Substitutions in a nanobody designed against shikimate kinase

A glutamate in a loop of the target lies at the heart of this site, where the first and second complementarity-determining regions (CDR1 and CDR2) of the starting nanobody meet. The target is a shikimate kinase from an unclassified member of the Gemmatimonadota, and the sequence may represent one domain of it. All structures and outcomes here are model predictions, and none has been checked by experiment.

Target sequence: MKRHIVLVGLPGAGKTTIGKLAAAALNAPFVDLDVAIEQRAGKSIARVFAEDGEVAFRALERSEMEAVLSAPPRVIAAGGGWAAQRGNLEAVASRGLTVYLSVAPELAAERALPSADSRPLLSGGDAVGRMGEIFSARRSFYERCEVTVPAEPNDPRTVAKEVCNLARSLAGWY

Starting nanobody: QVQLVESGGGLVQPGRSLRLSCAASGYDISYKAAAWYRQAPGKQRELVASITRGGPPNYADSVKGRFTISRDNGKNTVYLQMNSLKPEDTAVYYCNVNYPIYWGQGTQVTVSS

Here is the predicted structure of the unmutated complex.
């Protein structure tokens, strides 16, 4: 029985890039949960937070994940905060293999930066500090995923190959 | 740090049973996928059985119906019950949690008359 593959991790961990590569190799659909939420809401996640509040956003997030989990098995990139919502990891366990793409917060912040002509965060920028705070708040939830895959190698194809190996050995993808 | 310690291996006659244990320390395995792999002399390491939090256990075709993987989260331990052992089951058995990250040192199982 195939289970969905649910990618979890910090912003900048490569969930979308790695997820698309893994989905292609598994001949399966790919869904970015945040994109699906924005499409349903008709506005950006930032605007949902600002206009409707976090409680409303988390309700949309939970509802959209349920809709995705009810469709045929696929690769899902969950938003960076999804796993940190109490009960979400437990609720998905029978239908999805949760995969934490682990990246140090400093490297995640660097990867989440805009183009190289932007202000660098490595010299003490707020983005590294903010990512460190996000990681500290969410680490224990990410570590409760069923598997952890190091995502610090620069080649996302290598990471995607490991995700596919886990899908085949653990989640029923032959 | 994290340790996985296998035990329960040994020399047994064909048709007998063994129970392997993998006790984890420094790492809570209750949320984690766990597996047993084995490597026979001159062969590549192969998956024997795996267990996840929410899905059914998976088994290699060569062990289906004879081996059972289980876990006791209260003891932070993964088990492999091996029944009806055959000479072809002779191998070093490795406990794995969170592939490819955490591995035990291996325990020898030898099935011989």
């Amino acid at each position: 029985m195939k289970r969905h593959i649910v990618l979890v991790g910090l912003p900048g961990a490569g969930k979308t890039t790695i997820g698309k590569l893994a989905a292609a190799a598994l001949n399966a659909p790919f869904v970015d949960l945040d994109v699906a939420i924005e499409q349903r809401a008709g506005k950006s996640i930032a605007r949902v937070f600002a206009e409707d509040g976090e409680v409303a956003f988390r309700a949309l997030e939970r509802s959209e994940m349920e809709a995705v989990l009810s469709a045929p098995p696929r690769v899902i990139a969950a938003g960076g905060g999804w796993a940190a919502q109490r009960g979400n990891l437990e609720a998905v366990a029978s239908r999805g293999l949760t995969v934490y793409l682990s990246v140090a917060p400093e490297l995640a912040a660097e990867r989440a930066l805009p183009s190289a002509d932007s202000r660098p965060l490595l010299s003490g920028g707020d983005a590294v500090g903010r990512m460190g705070e996000i990681f500290s708040a969410r680490r224990s939830f990410y570590e409760r995923c069923e598997v952890t895959v190091p995502a610090e190698p620069n080649d996302p194809r290598t990471v995607a190959k490991e995700v596919c190996n886990l899908a085949r050995s653990l989640a029923g993808w032959y | 740090q994290v340790q996985l310690v296998e035990s329960g291996g040994g020399l047994v006659q064909p048709g007998r049973s063994l129970r392997l244990s993998c006790a984890a320390s420094g790492y809570d395995i209750s949320y984690k996928a766990a597996a047993w792999y084995r490597q026979a002399p001159g062969k590549q390491r192969e998956l024997v059985a795996s267990i996840t939090r929410g899905g059914p256990p998976n088994y290699a075709d060569s062990v289906k119906g004879r081996f059972t993987i289980s876990r006791d989260n209260g003891k932070n331990t993964v088990y492999l019950q091996m029944n009806s052992l055959k000479p072809e089951d002779t191998a070093v058995y490795y406990c794995n949690v969170n592939y490819p990250i955490y591995w035990g040192q291996g325990t020898q199982v030898t099935v011989s008359s």

Residues are numbered sequentially along each chain, with no antibody numbering scheme. The central glutamate is target E146. It is followed by a strand containing V147, T148 and P150, which faces the nanobody's CDR3, while a helix carrying E162, L166, S169 and L170 lies alongside. Each trial makes a substitution in the incumbent, the best design so far, and is judged against it.

In trial 1, A33S sends computed binding sharply down. Binder A33, in CDR1, forms a backbone-to-backbone hydrogen bond with target E146 and rests against target L170. The serine variant has no reliable pose, so its contacts cannot be read. Serine adds only a hydroxyl, but a snug, nonpolar spot beside a leucine would plausibly tolerate neither the extra atom nor its polarity.

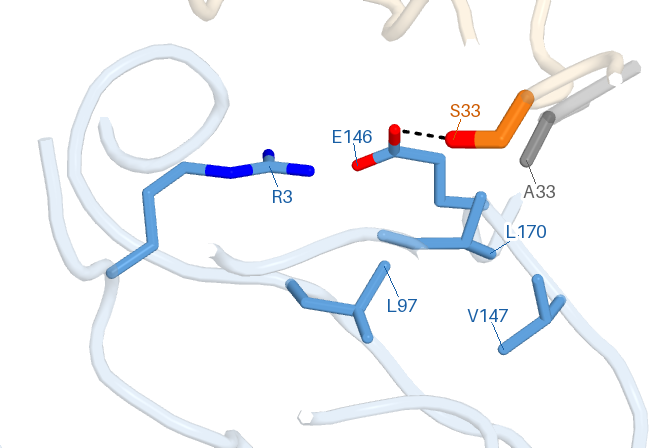
A33S is shown with target R3, L97, E146, V147 and L170, with the old side chain in gray, the new one in orange and the target's residues in blue. Throughout, dashed lines are the polar contacts of just the one model drawn; the discussion ignores those that don't recur across predictions.

Trial 2 tests N98L in CDR3, and predicted binding is much weaker. Binder N98 lies against target V147 and T148, hydrogen bonding to both the backbone and the side chain of T148. Leucine is similar in size but has no polar side-chain atoms. The model cannot place this variant with confidence, and the loss of a polar partner for the strand is a likely cause.

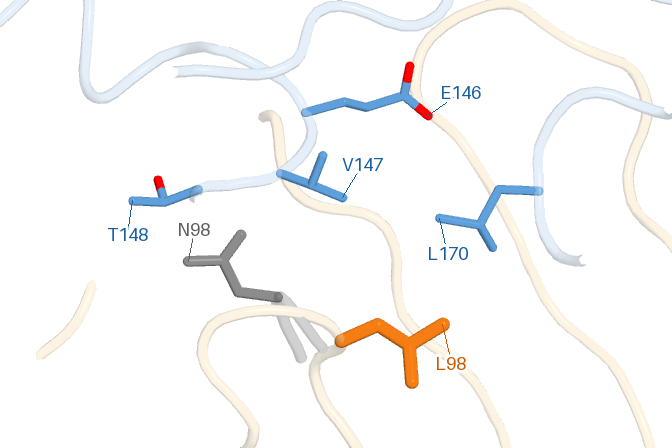
N98L is shown with target E146, V147, T148 and L170.

A33V, in trial 3, is predicted to weaken binding greatly. Valine is nonpolar, like the alanine that touches target L170, yet it too yields no dependable pose. Polarity alone therefore cannot explain both substitutions at this position. The likelier common factor is space, since a backbone held close to target E146 may leave room for little more than a methyl group.

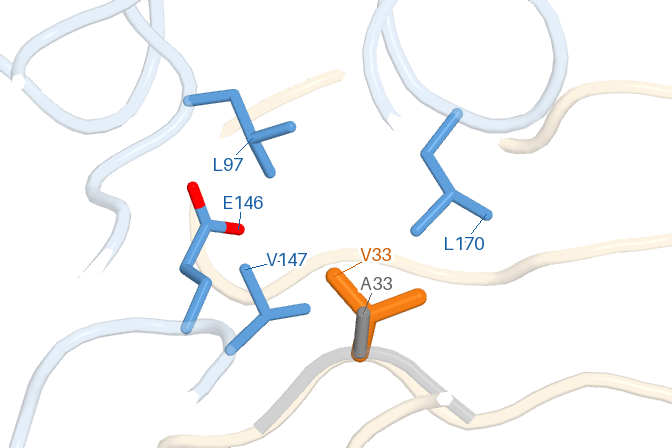
A33V is shown with target L97, E146, V147 and L170.

With Y31R in trial 4, computed binding goes down. Binder Y31, in CDR1, lies against target R144, and the new arginine keeps that contact, although binder N98 no longer packs against target T148. An aromatic ring is a good neighbor for an arginine, whereas a second positive charge may be repelled, which could account for the decline.

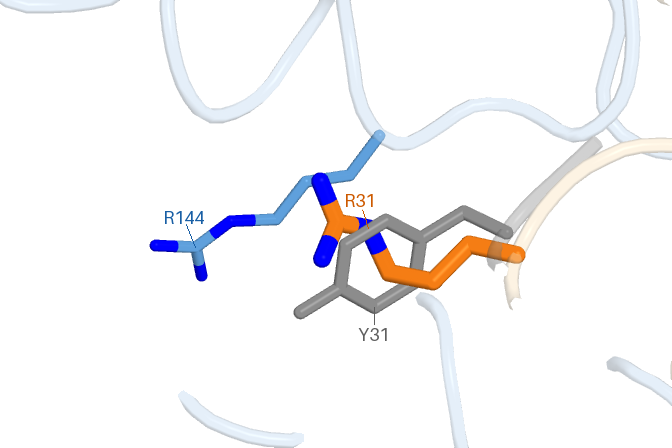
Y31R is shown with target R144.

Trial 5 introduces N98D and leaves predicted binding essentially unchanged. Aspartate preserves the hydrogen bonds to the backbone and side chain of target T148, while giving up the asparagine's packing against V147 and T148. Taken with the leucine result, this suggests that a short hydrogen-bonding group matters more here than nonpolar contact. The incumbent keeps N98.

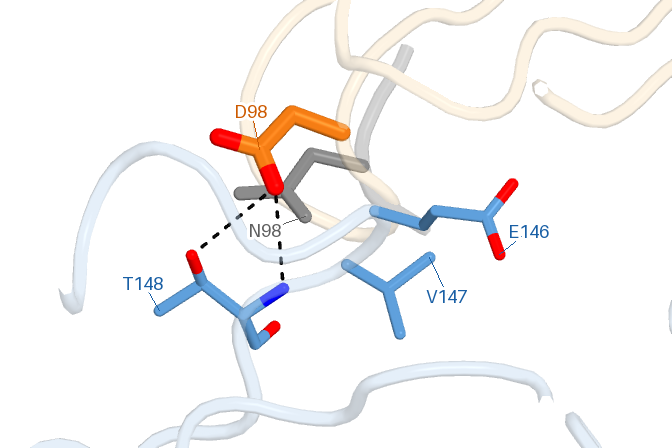
N98D is shown with target E146, V147 and T148.

In trial 6, K32N is predicted to weaken binding severely. Binder K32 reaches from CDR1 to hydrogen bond with the backbone of target E143 and C145, and it lies along E146. No trustworthy pose emerges with asparagine. This side chain is shorter and uncharged, so it probably cannot reach the backbone carbonyls that suit the lysine's amino group.

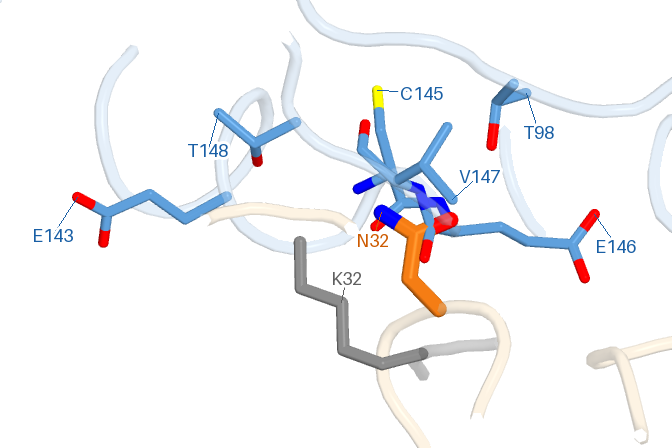
K32N, laid onto the earlier design's pose, is shown with target T98, E143, C145, E146, V147 and T148.

Predicted binding is weaker with G54V, the substitution in trial 7. Binder G54, in CDR2, only grazes target R3, A93, S94 and E146. Valine makes real contact with A93 and S94, but the neighboring binder R53 loses its own contact with A93. The added bulk may displace the arginine or strain a turn that favors glycine, so filling a gap need not bring a gain.

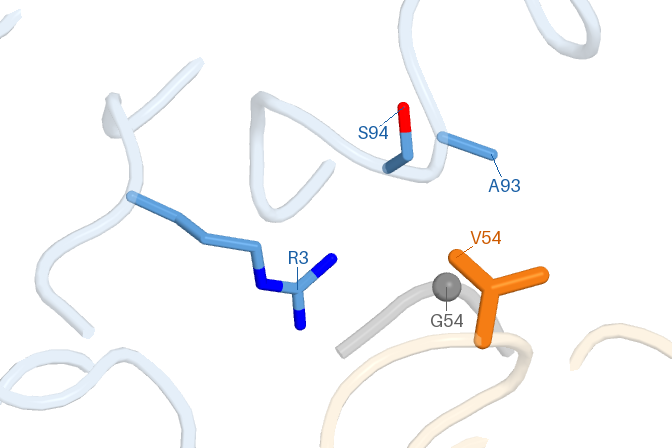
G54V is shown with target R3, A93 and S94.

Trial 8 makes S50R, and computed binding falls steeply. Binder S50, in CDR2, hydrogen bonds to the backbone of target S169, near the end of the helix. The arginine variant has no well-defined pose. A bond made by so short a side chain implies that the two proteins are close here, probably too close to admit an arginine.

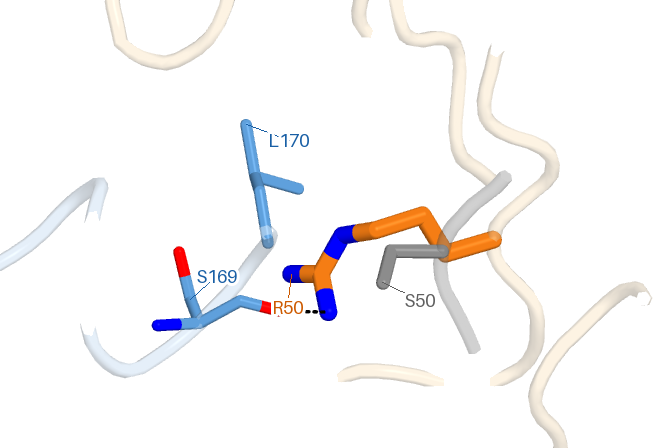
S50R is shown with target S169 and L170.

R53G, in trial 9, makes predicted binding far weaker. Binder R53 forms a salt bridge with target E90, lies against E90, A93 and E146, and hydrogen bonds to E146 through its own backbone. Glycine removes both the charge and the packing surface, and it makes the loop more flexible. The resulting pose is uncertain, and these possible causes cannot be separated.

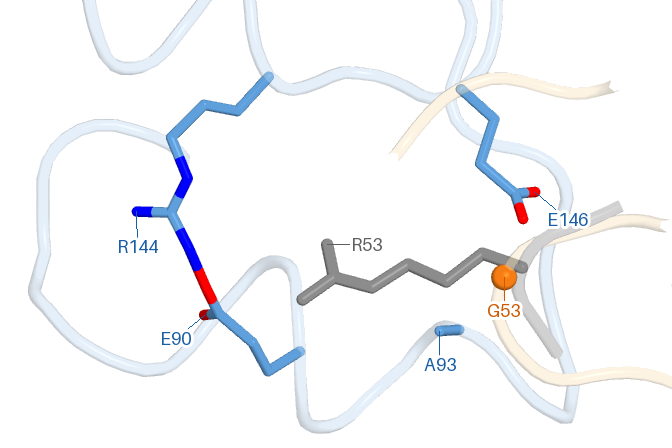
R53G is shown with target E90, A93, R144 and E146.

In trial 10, T52I lowers computed binding. Binder T52, in CDR2, hydrogen bonds to target R3 and touches target L170, pairing a hydroxyl and a methyl with a partly polar, partly nonpolar surface. Isoleucine keeps the branched shape but is larger and lacks the hydroxyl. Either difference could matter, though the variant has no reliable pose in which to check.

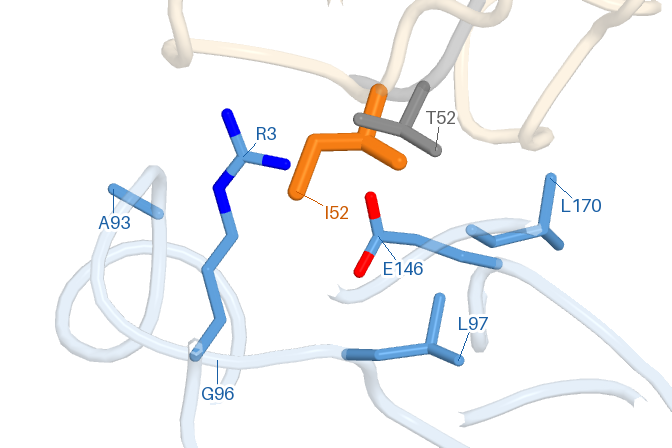
T52I is shown with target R3, A93, G96, L97, E146 and L170.

Trial 11 tests N58Q, which is predicted to strengthen binding. Binder N58, in CDR2, makes only glancing contact with target S169 and L170. Glutamine hydrogen bonds to the backbone of S169 and G172 and settles against L170. Its extra methylene appears to bring the same amide group within reach of the exposed backbone at the end of the helix. The N58Q design becomes the incumbent.

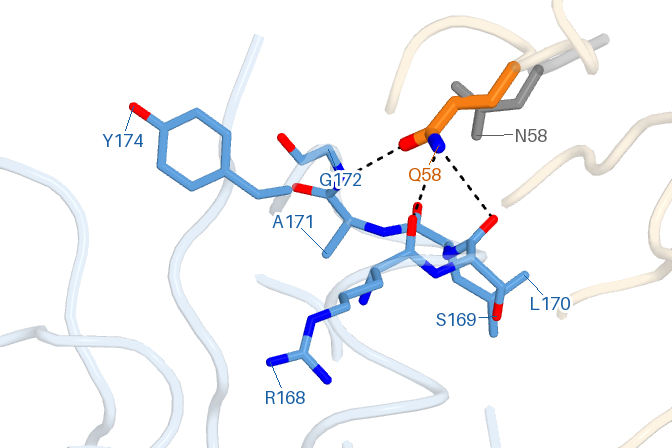
N58Q is shown with target R168, S169, L170, A171, G172 and Y174.

With G55E in trial 12, computed binding drops a long way. Binder G55 sits in the CDR2 turn, just brushing target R3 and A93. A glutamate might seem a natural partner for R3, but the model finds no convincing pose. The old contacts are too slight to explain this, and the turn may simply need the small size or backbone freedom of glycine.

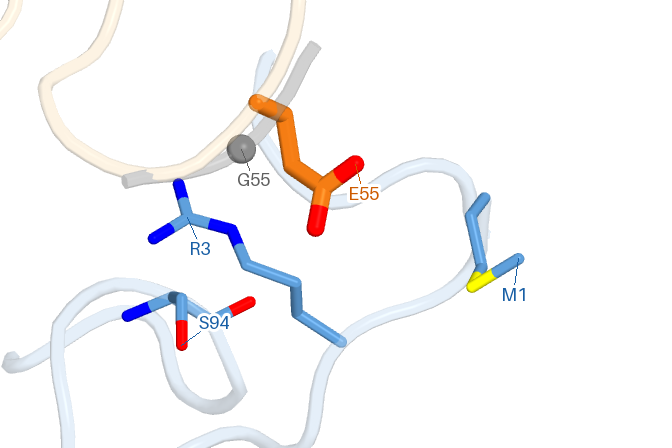
G55E is shown with target M1, R3 and S94.

In trial 13, I101H raises computed binding. Binder I101, in CDR3, touches target P150 in the starting design but rests on T148 in the incumbent. Histidine hydrogen bonds to the backbone of T148 and lies against P150. Its ring seems suited to this strand because it offers both a polar nitrogen for the backbone and a flat face for the proline. I101H joins N58Q in the incumbent.

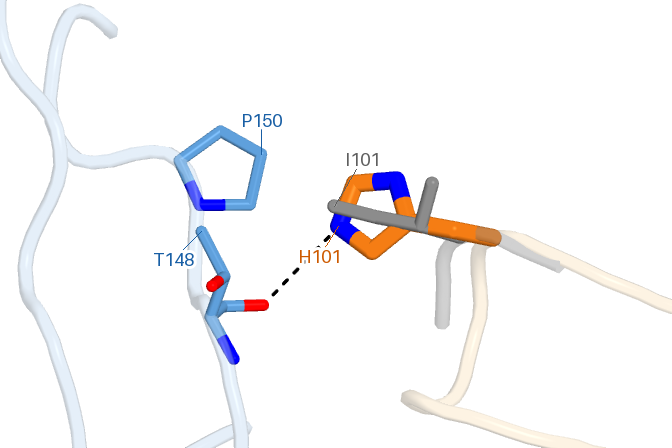
I101H is shown with target T148 and P150.

Trial 14 applies T52I to this updated incumbent, and predicted binding is much weaker. This time a pose is available, in which isoleucine touches target R3 and E146 but loses the threonine's hydrogen bond to R3 and its contact with L170. Binder P56 gains packing and a backbone hydrogen bond with R3, while binder R53 stops packing against target E90 and binder Q58 comes away from L170. The larger side chain appears to shift CDR2 as a whole, consistent with the decline in trial 10.

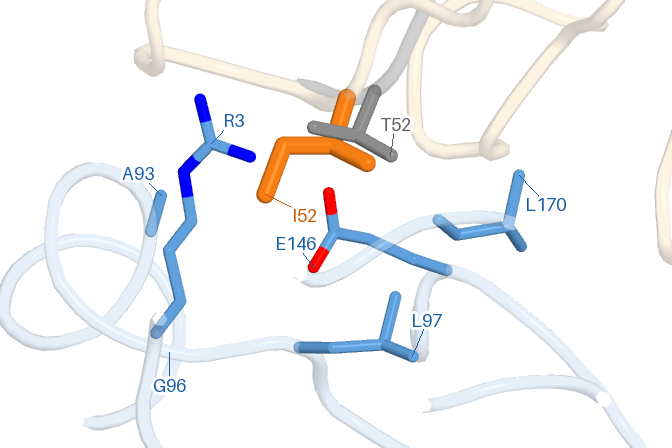
T52I is shown with target R3, A93, G96, L97, E146 and L170.

For P100R in trial 15, computed binding goes up. Binder P100, in CDR3, has only marginal contact with target T148. Arginine extends to target E162, lying against it and forming a salt bridge. Next to it, binder Y99 gains a hydrogen bond to E162 and packing against V147. The benefit probably reflects the new charge pair, perhaps helped by a loop freed from proline's constraint. P100R is carried forward with N58Q/I101H.

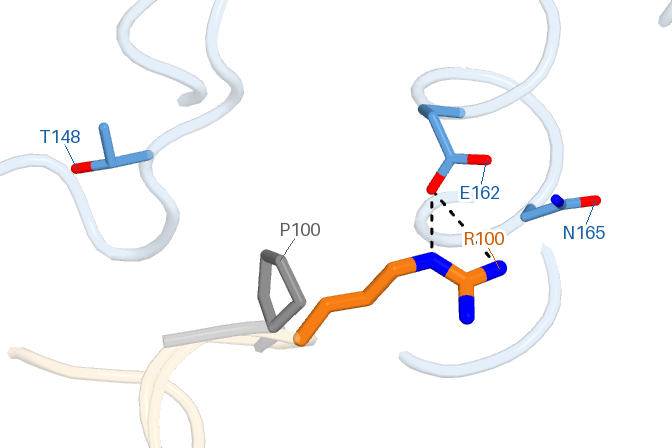
P100R is shown with target T148, E162 and N165.

In trial 16, A33F is predicted to weaken binding markedly. Phenylalanine retains the backbone hydrogen bond with target E146 and the contact with L170. Elsewhere, binder K32 gains a hydrogen bond to target T148, and binder T52 and N98 gain packing against E146 and V147, respectively. However, binder L47, in the framework, and S50 lose their contacts with target S169, and T52 loses its hydrogen bond to R3. The ring seems to lever the nanobody away from the helix, in keeping with the crowding inferred for serine and valine.

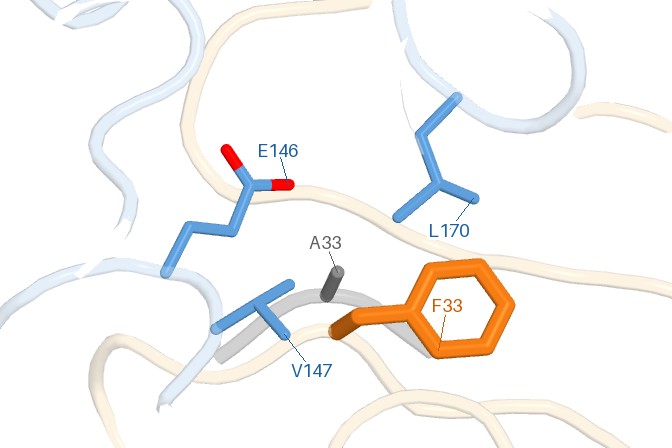
A33F is shown with target E146, V147 and L170.

The best design overall carries N58Q/P100R/I101H. Its predicted binding is far stronger than that of the starting nanobody, and its interface is modelled with confidence. In this complex, binder Q58 keeps its contacts with target L170 and G172, though not the hydrogen bond to S169.

Final nanobody: QVQLVESGGGLVQPGRSLRLSCAASGYDISYKAAAWYRQAPGKQRELVASITRGGPPQYADSVKGRFTISRDNGKNTVYLQMNSLKPEDTAVYYCNVNYRHYWGQGTQVTVSS

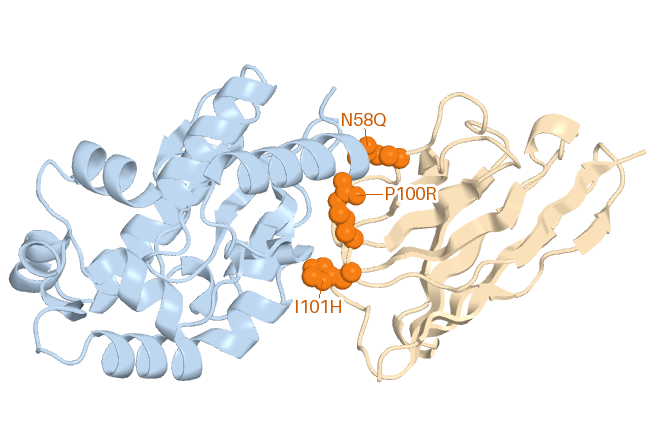
The whole final complex is shown with the target in pale blue, the binder in pale orange and the side chains that differ from the start as orange spheres.

The predictions favor a binder that keeps a close-fitting core around target E146 and L170. In CDR1, that means alanine at position 33, a long, positive K32 for the backbone of target E143 and C145, and aromatic Y31 against target R144. In CDR2, they favor the small hydroxyl side chains of S50 and T52 for target S169 and R3, the charge and reach of R53 for target E90, and glycines at 54 and 55. Binder position 98 suits a short polar group, asparagine or aspartate, facing target T148.

The predicted gains come from lightly engaged positions around that core: glutamine at 58 for the backbone at the helix end, arginine at 100 for target E162, and histidine at 101 for target T148 and P150. The changes to avoid are added bulk at binder positions 33, 50, 52, 54 and 55, shortening of K32 or R53, a nonpolar residue at 98, and a positive charge facing target R144.